User: The target is a DUF5655 domain-containing protein from Mycobacteriaceae.

Target sequence: MTVVDDWQRTCSEFRIEEIWTGVFASGFGEVGDGRSFSFHTEQHRLVVDIYRPRLAGPVPHDEDVVARGSRHLFEIDVTDERSLAAAVRDVVSGLTR

Starting binder: SKRRAVEALKRGEPTVYEAEGIDFVLLRLPSGRIHVAWRYAETKEVLKAVILPYKAPAEGLEEVFDAIIEYYLEEVRRQ

Here is the predicted structure of the unmutated complex.
Amino acid sequence: MTVVDDWQRTCSEFRIEEIWTGVFASGFGEVGDGRSFSFHTEQHRLVVDIYRPRLAGPVPHDEDVVARGSRHLFEIDVTDERSLAAAVRDVVSGLTR
Amino acid sequence: SKRRAVEALKRGEPTVYEAEGIDFVLLRLPSGRIHVAWRYAETKEVLKAVILPYKAPAEGLEEVFDAIIEYYLEEVRRQ
Repeated sequence: MTVVDDWQRTCSEFRIEEIWTGVFASGFGEVGDGRSFSFHTEQHRLVVDIYRPRLAGPVPHDEDVVARGSRHLFEIDVTDERSLAAAVRDVVSGLTR
Repeated sequence: SKRRAVEALKRGEPTVYEAEGIDFVLLRLPSGRIHVAWRYAETKEVLKAVILPYKAPAEGLEEVFDAIIEYYLEEVRRQ
């Protein structure tokens, strides 16, 4: 068995660190491989941006985004934290395969 | 005002800063990350809300505030 602490933390630990529910849901999290992501709602879609590991400044620019994905909000209850988190996980998973 | 907004950010209190017909609703979270929402000042229609990945220490918040407002005002102008 491999040493579990570093490898599992680096490779397997998707997490959402900040999550705001509601019509204008938004948040921030970690993919699990050193990249971070943000999400927000825009024009009836859930939008996810995945960032390169080190940002130069306080505001991410287009050059910092290494992947972007979205999905329609039709069947996502953005007022429910678990529903929103599951949708975010799905989009991130699709972008990181 | 900018000074009032920056002081609110330092205290982790919500604040609204208006520029060019846009309300910027700002909050510095316990993590140091800043939640930014902007809306039309007249109608209160929210255009977008994001949590920025940068962890902003209390020192230097004025420069961070300037960077946020300048970037997102420019984004609004492009629309």

Advisor: All structures and binding outcomes here are computed predictions, not measurements.

User: How do H35Y, A49V and I68V together affect the predicted bound state?

Advisor: They destabilise it. The starting binder's H35 packs against target W20 and hydrogen-bonds to S26, while A49 and I68 only graze the target. The variant has no reliable pose, so no single mutation can be blamed.

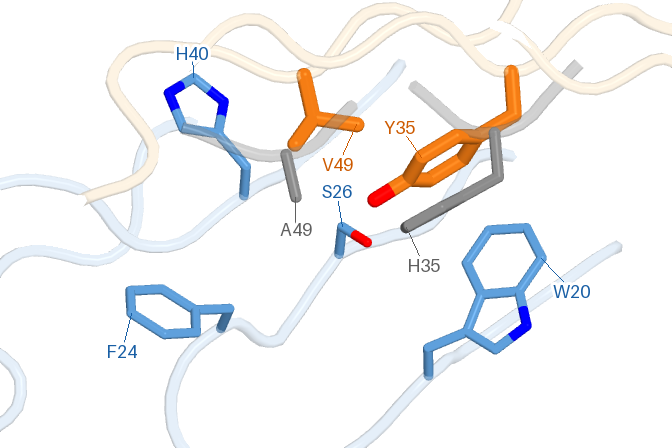
A49V and H35Y near target W20, F24, S26 and H40, with old side chains gray, new ones orange and target residues blue. In every panel, a dashed line is a polar contact in that particular model; the description keeps to bonds found in a majority of the models.

User: Would dropping R33Q with I51T mean missing a better predicted binder?

Advisor: No, predicted binding declines sharply, with no dependable pose. On neighbouring binder strands, R33 forms a salt bridge with target E17 and rests on F28, while I51 covers E18 and G27. Losing both charge and hydrophobic surface plausibly undermines this patch.

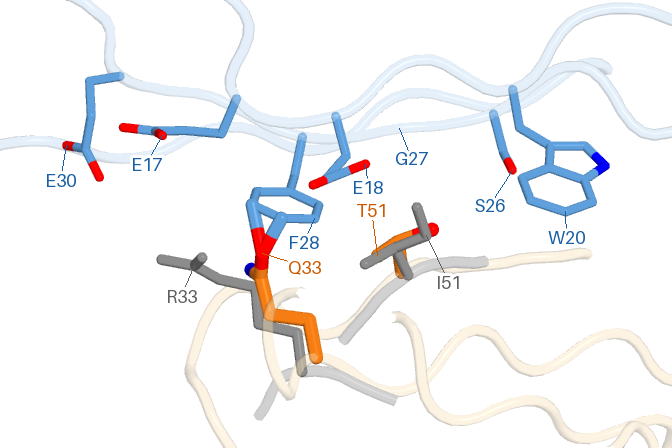
I51T and R33Q near target E17, E18, G27 and F28.

User: Where does L29F stand against the starting design in predicted binding?

Advisor: Behind it. Binder L29 lies against target E18. A rigid ring may fit poorly there, but the variant's placement is too uncertain to tell.

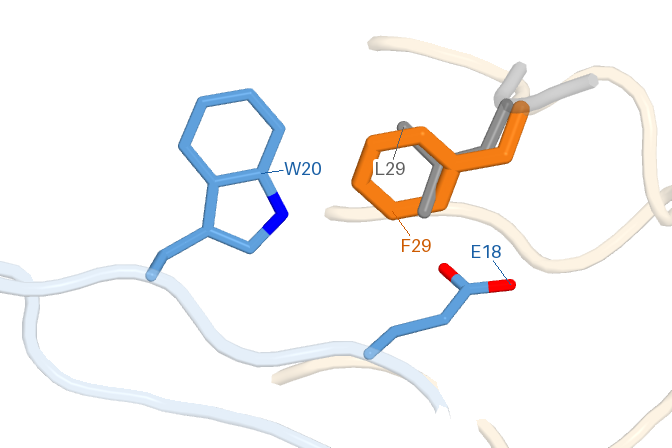
L29F beside target E18 and W20.

User: Is P53E predicted to bind less or more avidly?

Advisor: Far less avidly, without a settled pose. The binder's loop residue P53 nestles among target F28, Y51, L55 and P60. Glutamate probably brings charge into a largely hydrophobic pocket while sacrificing proline's rigidity.

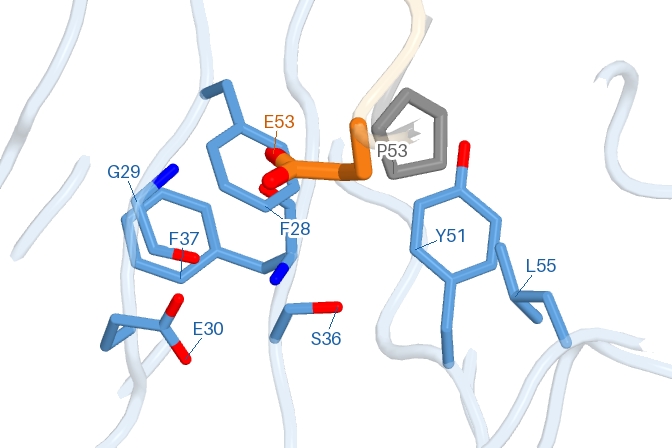
P53E, laid onto the earlier design's pose, near target F28, Y51 and L55.

User: What does Y71K do to the modelled bound state?

Advisor: It stabilises it greatly, becoming the current lead. On the binder's second helix, Y71 packs against target V59 and H61. Lysine keeps the V59 contact and forms a salt bridge with D62, so its nonpolar stem and charged tip both seem useful. Elsewhere, binder I51 gains contact with target S26, and L29 loses its packing on E18.

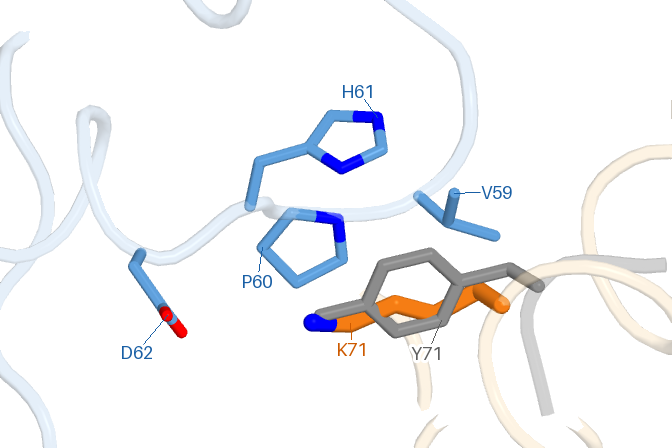
Y71K beside target V59, P60, H61 and D62.

User: I'm tempted to skip L47M, A49I and L52F. Would I miss a predicted gain?

Advisor: No, predicted binding falls far below the current lead's. Binder L47 skims target F24, A49 skims F24 through S26 and H40, and L52 skims P58 through P60. Added bulk may crowd the interface, but no trustworthy pose emerges to confirm that.

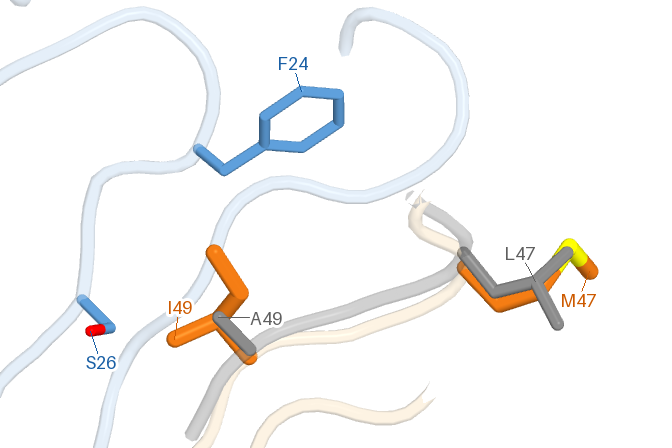
A49I and L47M near target F24 and S26.

User: Where does A49K alone stand in predicted binding?

Advisor: Behind the current lead. Lysine reaches target F24, and binder H35 gains a hydrogen bond to S26. However, H35 leaves target W20, and E18 loses both I51's packing and the salt bridge R33 makes in the lead. A long side chain here seems to unsettle its neighbours.

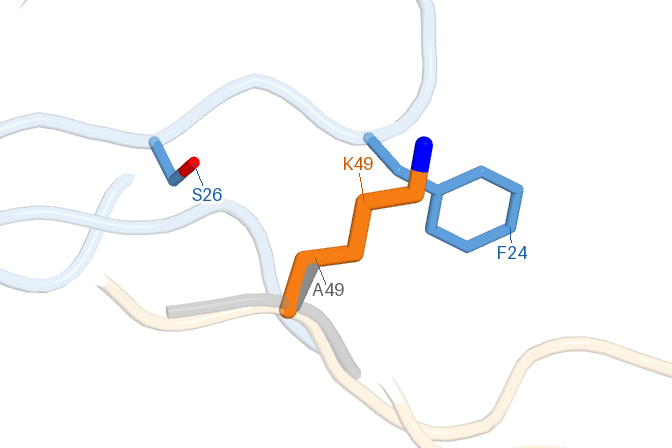
A49K beside target F24 and S26.

User: Is L47V with K48E expected to bind less or more avidly?

Advisor: Much less avidly. Binder position 47 just brushes target F24 either way. K48 packs on target H40 and forms a salt bridge with E42. Glutamate keeps the H40 contact and adds a hydrogen bond there, but puts negative charge beside E42, the likeliest cause.

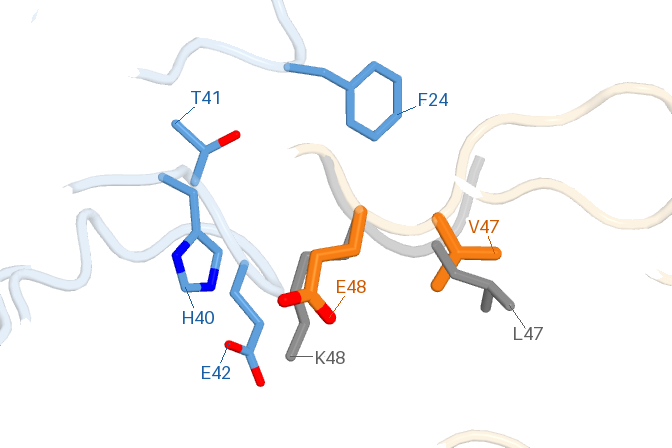
K48E and L47V near target F24, H40 and E42.

User: How would you characterise the modelled impact of V50I, Y54L and I68M?

Advisor: Strongly destabilising. Binder position 50 still rests on target H40, 68 still grazes V59, and L54 extends tyrosine's P58 contact to L55 and G57. Binder P53 and A67 also gain contacts with that loop. Yet L27 loses target W20, and I51 loses E18 and S26, suggesting that loop contacts cannot make up for a loosened hold on the target's strands.

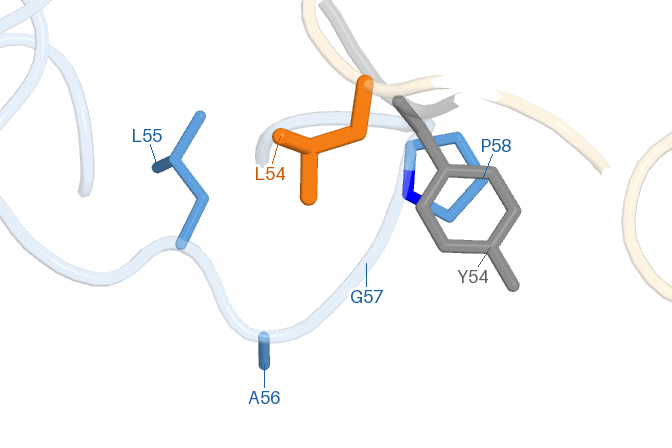
Y54L beside target L55, A56, G57 and P58.

User: Would discarding R33K with K71Q cost me a better predicted binder?

Advisor: No, predicted binding drops steeply, leaving no credible pose. Binder R33 pairs with target E17 and E18, and K71 with D62. Lysine lacks arginine's broad charged head and glutamine is neutral, so either change could matter.

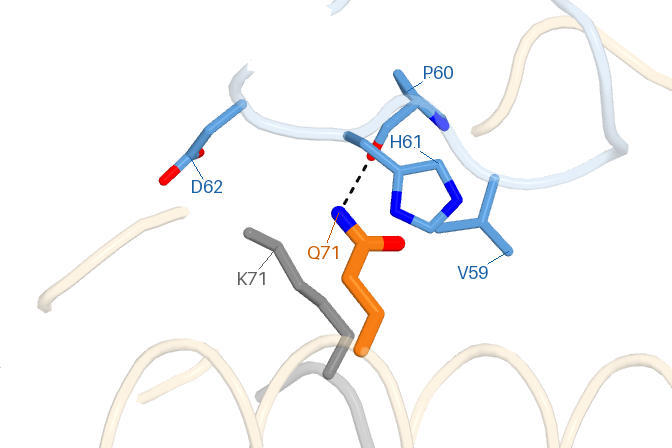
K71Q beside target V59, P60, H61 and D62.

User: Where does H35R with W38M stand in predicted binding?

Advisor: Far ahead, and it becomes the current lead. In the previous lead, binder H35 only packs on target W20. Arginine keeps that contact and hydrogen-bonds to S26 and the F24 backbone. This appears to outweigh losing binder K48's salt bridge to E42 and I51's contact with W20. Position 38 makes no lasting target contact, though its contribution cannot be separated out.

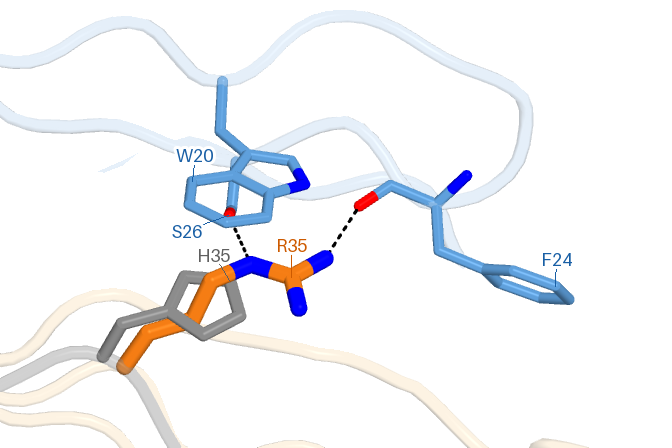
H35R beside target W20, F24 and S26.

User: Do G12F, A37M and F65L make predicted binding less or more avid?

Advisor: More avid, so all three join the current lead. Binder M37 just reaches target F24, while positions 12 and 65 have no steady target contact before or after. The contacts do not explain the gain.

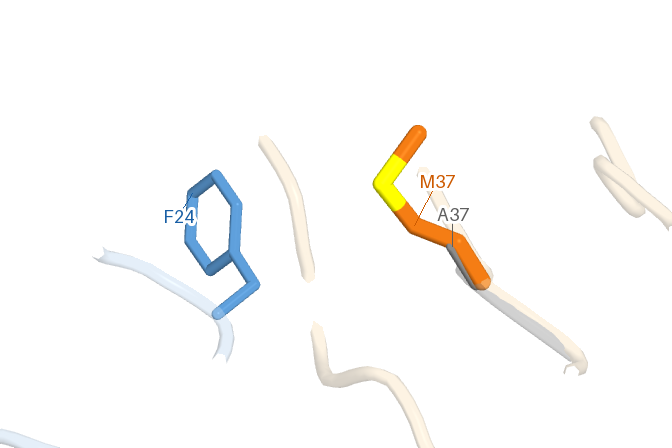
A37M beside target F24.

User: How do A49Q and I51Y affect the computed bound state?

Advisor: They destabilise it severely. Binder Q49 reaches target W20 and hydrogen-bonds to S26, while the tyrosine at 51 keeps E18 and G27 but trades S26 for F28. Meanwhile, binder L27 loses W20, S31 loses its hydrogen bond to E18, and R33 stops packing on E18. The larger side chains may displace their neighbours.

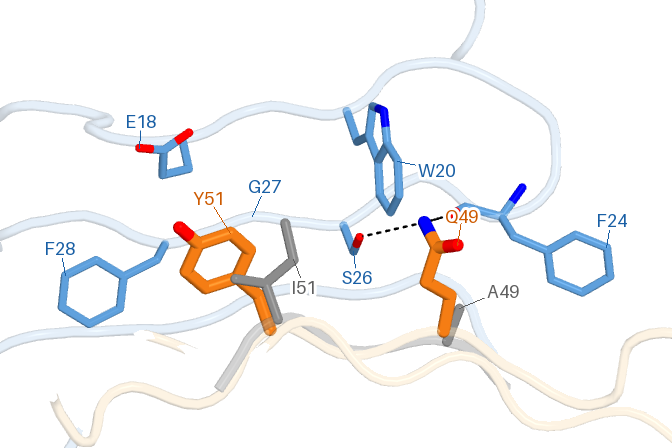
I51Y and A49Q near target E18, W20, S26 and F28.

User: If I drop R35M, do I miss a better predicted binder?

Advisor: No, predicted binding is far weaker. Methionine still lies against target W20 but cannot donate arginine's hydrogen bonds to S26 and the F24 backbone. Binder L27 also loses W20. This lone mutation suggests that arginine's polar head matters.

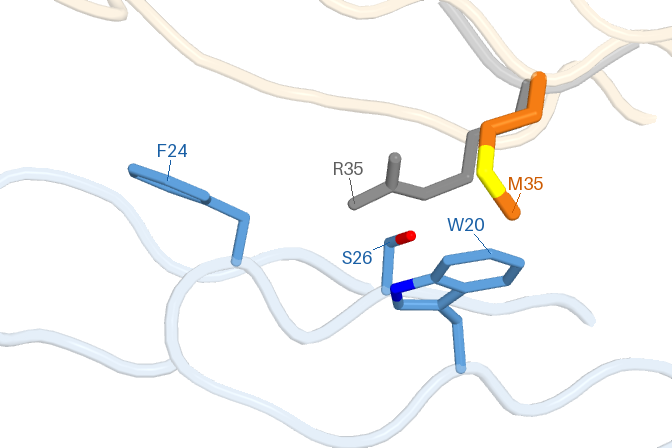
R35M beside target W20, F24 and S26.

User: Where does the L29I, R35L and A49G variant stand in predicted binding?

Advisor: Far behind the current lead. Binder L35 packs on target W20 and F24 without arginine's hydrogen bonds, I29 loses leucine's faint contacts, and G49 grazes the same surface as alanine. Binder M37 and I51 gain contacts, including a backbone hydrogen bond from I51 to target S26, but L27, S31 and V46 lose their hold on W20, E18 and F24 respectively. The result echoes R35M, though all three mutations may contribute.

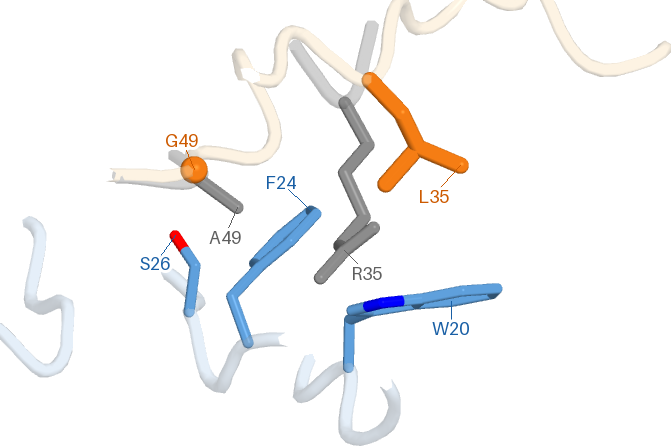
R35L and A49G near target W20, F24 and S26.

User: Is L29E with I51V predicted to bind less or more avidly?

Advisor: Far less avidly, with no convincing pose. Glutamate at binder position 29 could repel nearby target E18, and valine offers less surface than I51 for covering E18, S26 and G27.

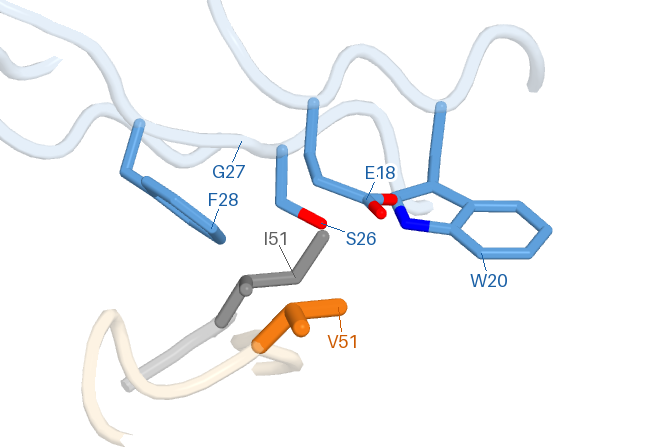
I51V near target E18, S26 and G27.

User: Which design is best overall, and what does this target want?

Advisor: The best carries G12F, H35R, A37M, W38M, F65L and Y71K. It has a confidently modelled interface and is predicted to bind far better than the start.

Final binder: SKRRAVEALKRFEPTVYEAEGIDFVLLRLPSGRIRVMMRYAETKEVLKAVILPYKAPAEGLEEVLDAIIEKYLEEVRRQ

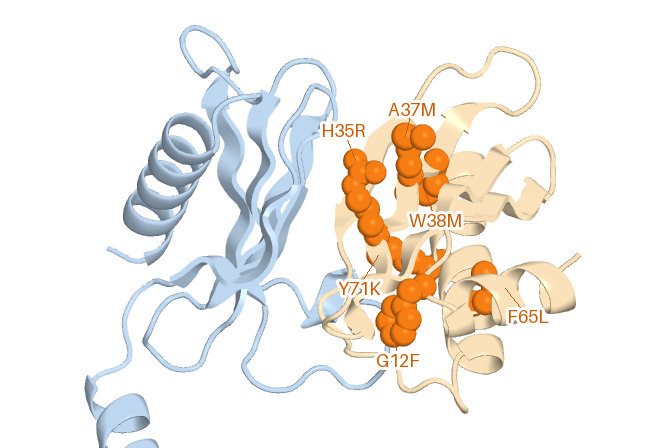
The final complex, with the target pale blue, the binder pale orange and side chains that differ from the start as orange spheres.

On the binder's strands, the predictions favor arginine at 33 for target E17 and E18, and arginine at 35 to pack on W20 while hydrogen-bonding to S26 and the F24 backbone. Around these, binder L27 meets W20, S31 hydrogen-bonds to E18, I51 covers E18, S26 and G27, V46 touches F24, and K48 and V50 rest on H40.

Toward the target's loop, they favor proline at binder 53 in the hydrophobic pocket, with Y54 and V64 on P58 and Y72 on V59. Lysine suits 71, where it ends up packing on V59 and H61 and hydrogen-bonding to the P60 backbone, without the earlier D62 salt bridge.

They disfavor a purely hydrophobic residue at binder 35, glutamate at 53, phenylalanine at 29 and lysine at 49, where alanine fares best. Acidic residues facing target E18 or E42 and replacements for binder I51 also look unfavorable, though that evidence comes only from combined mutations.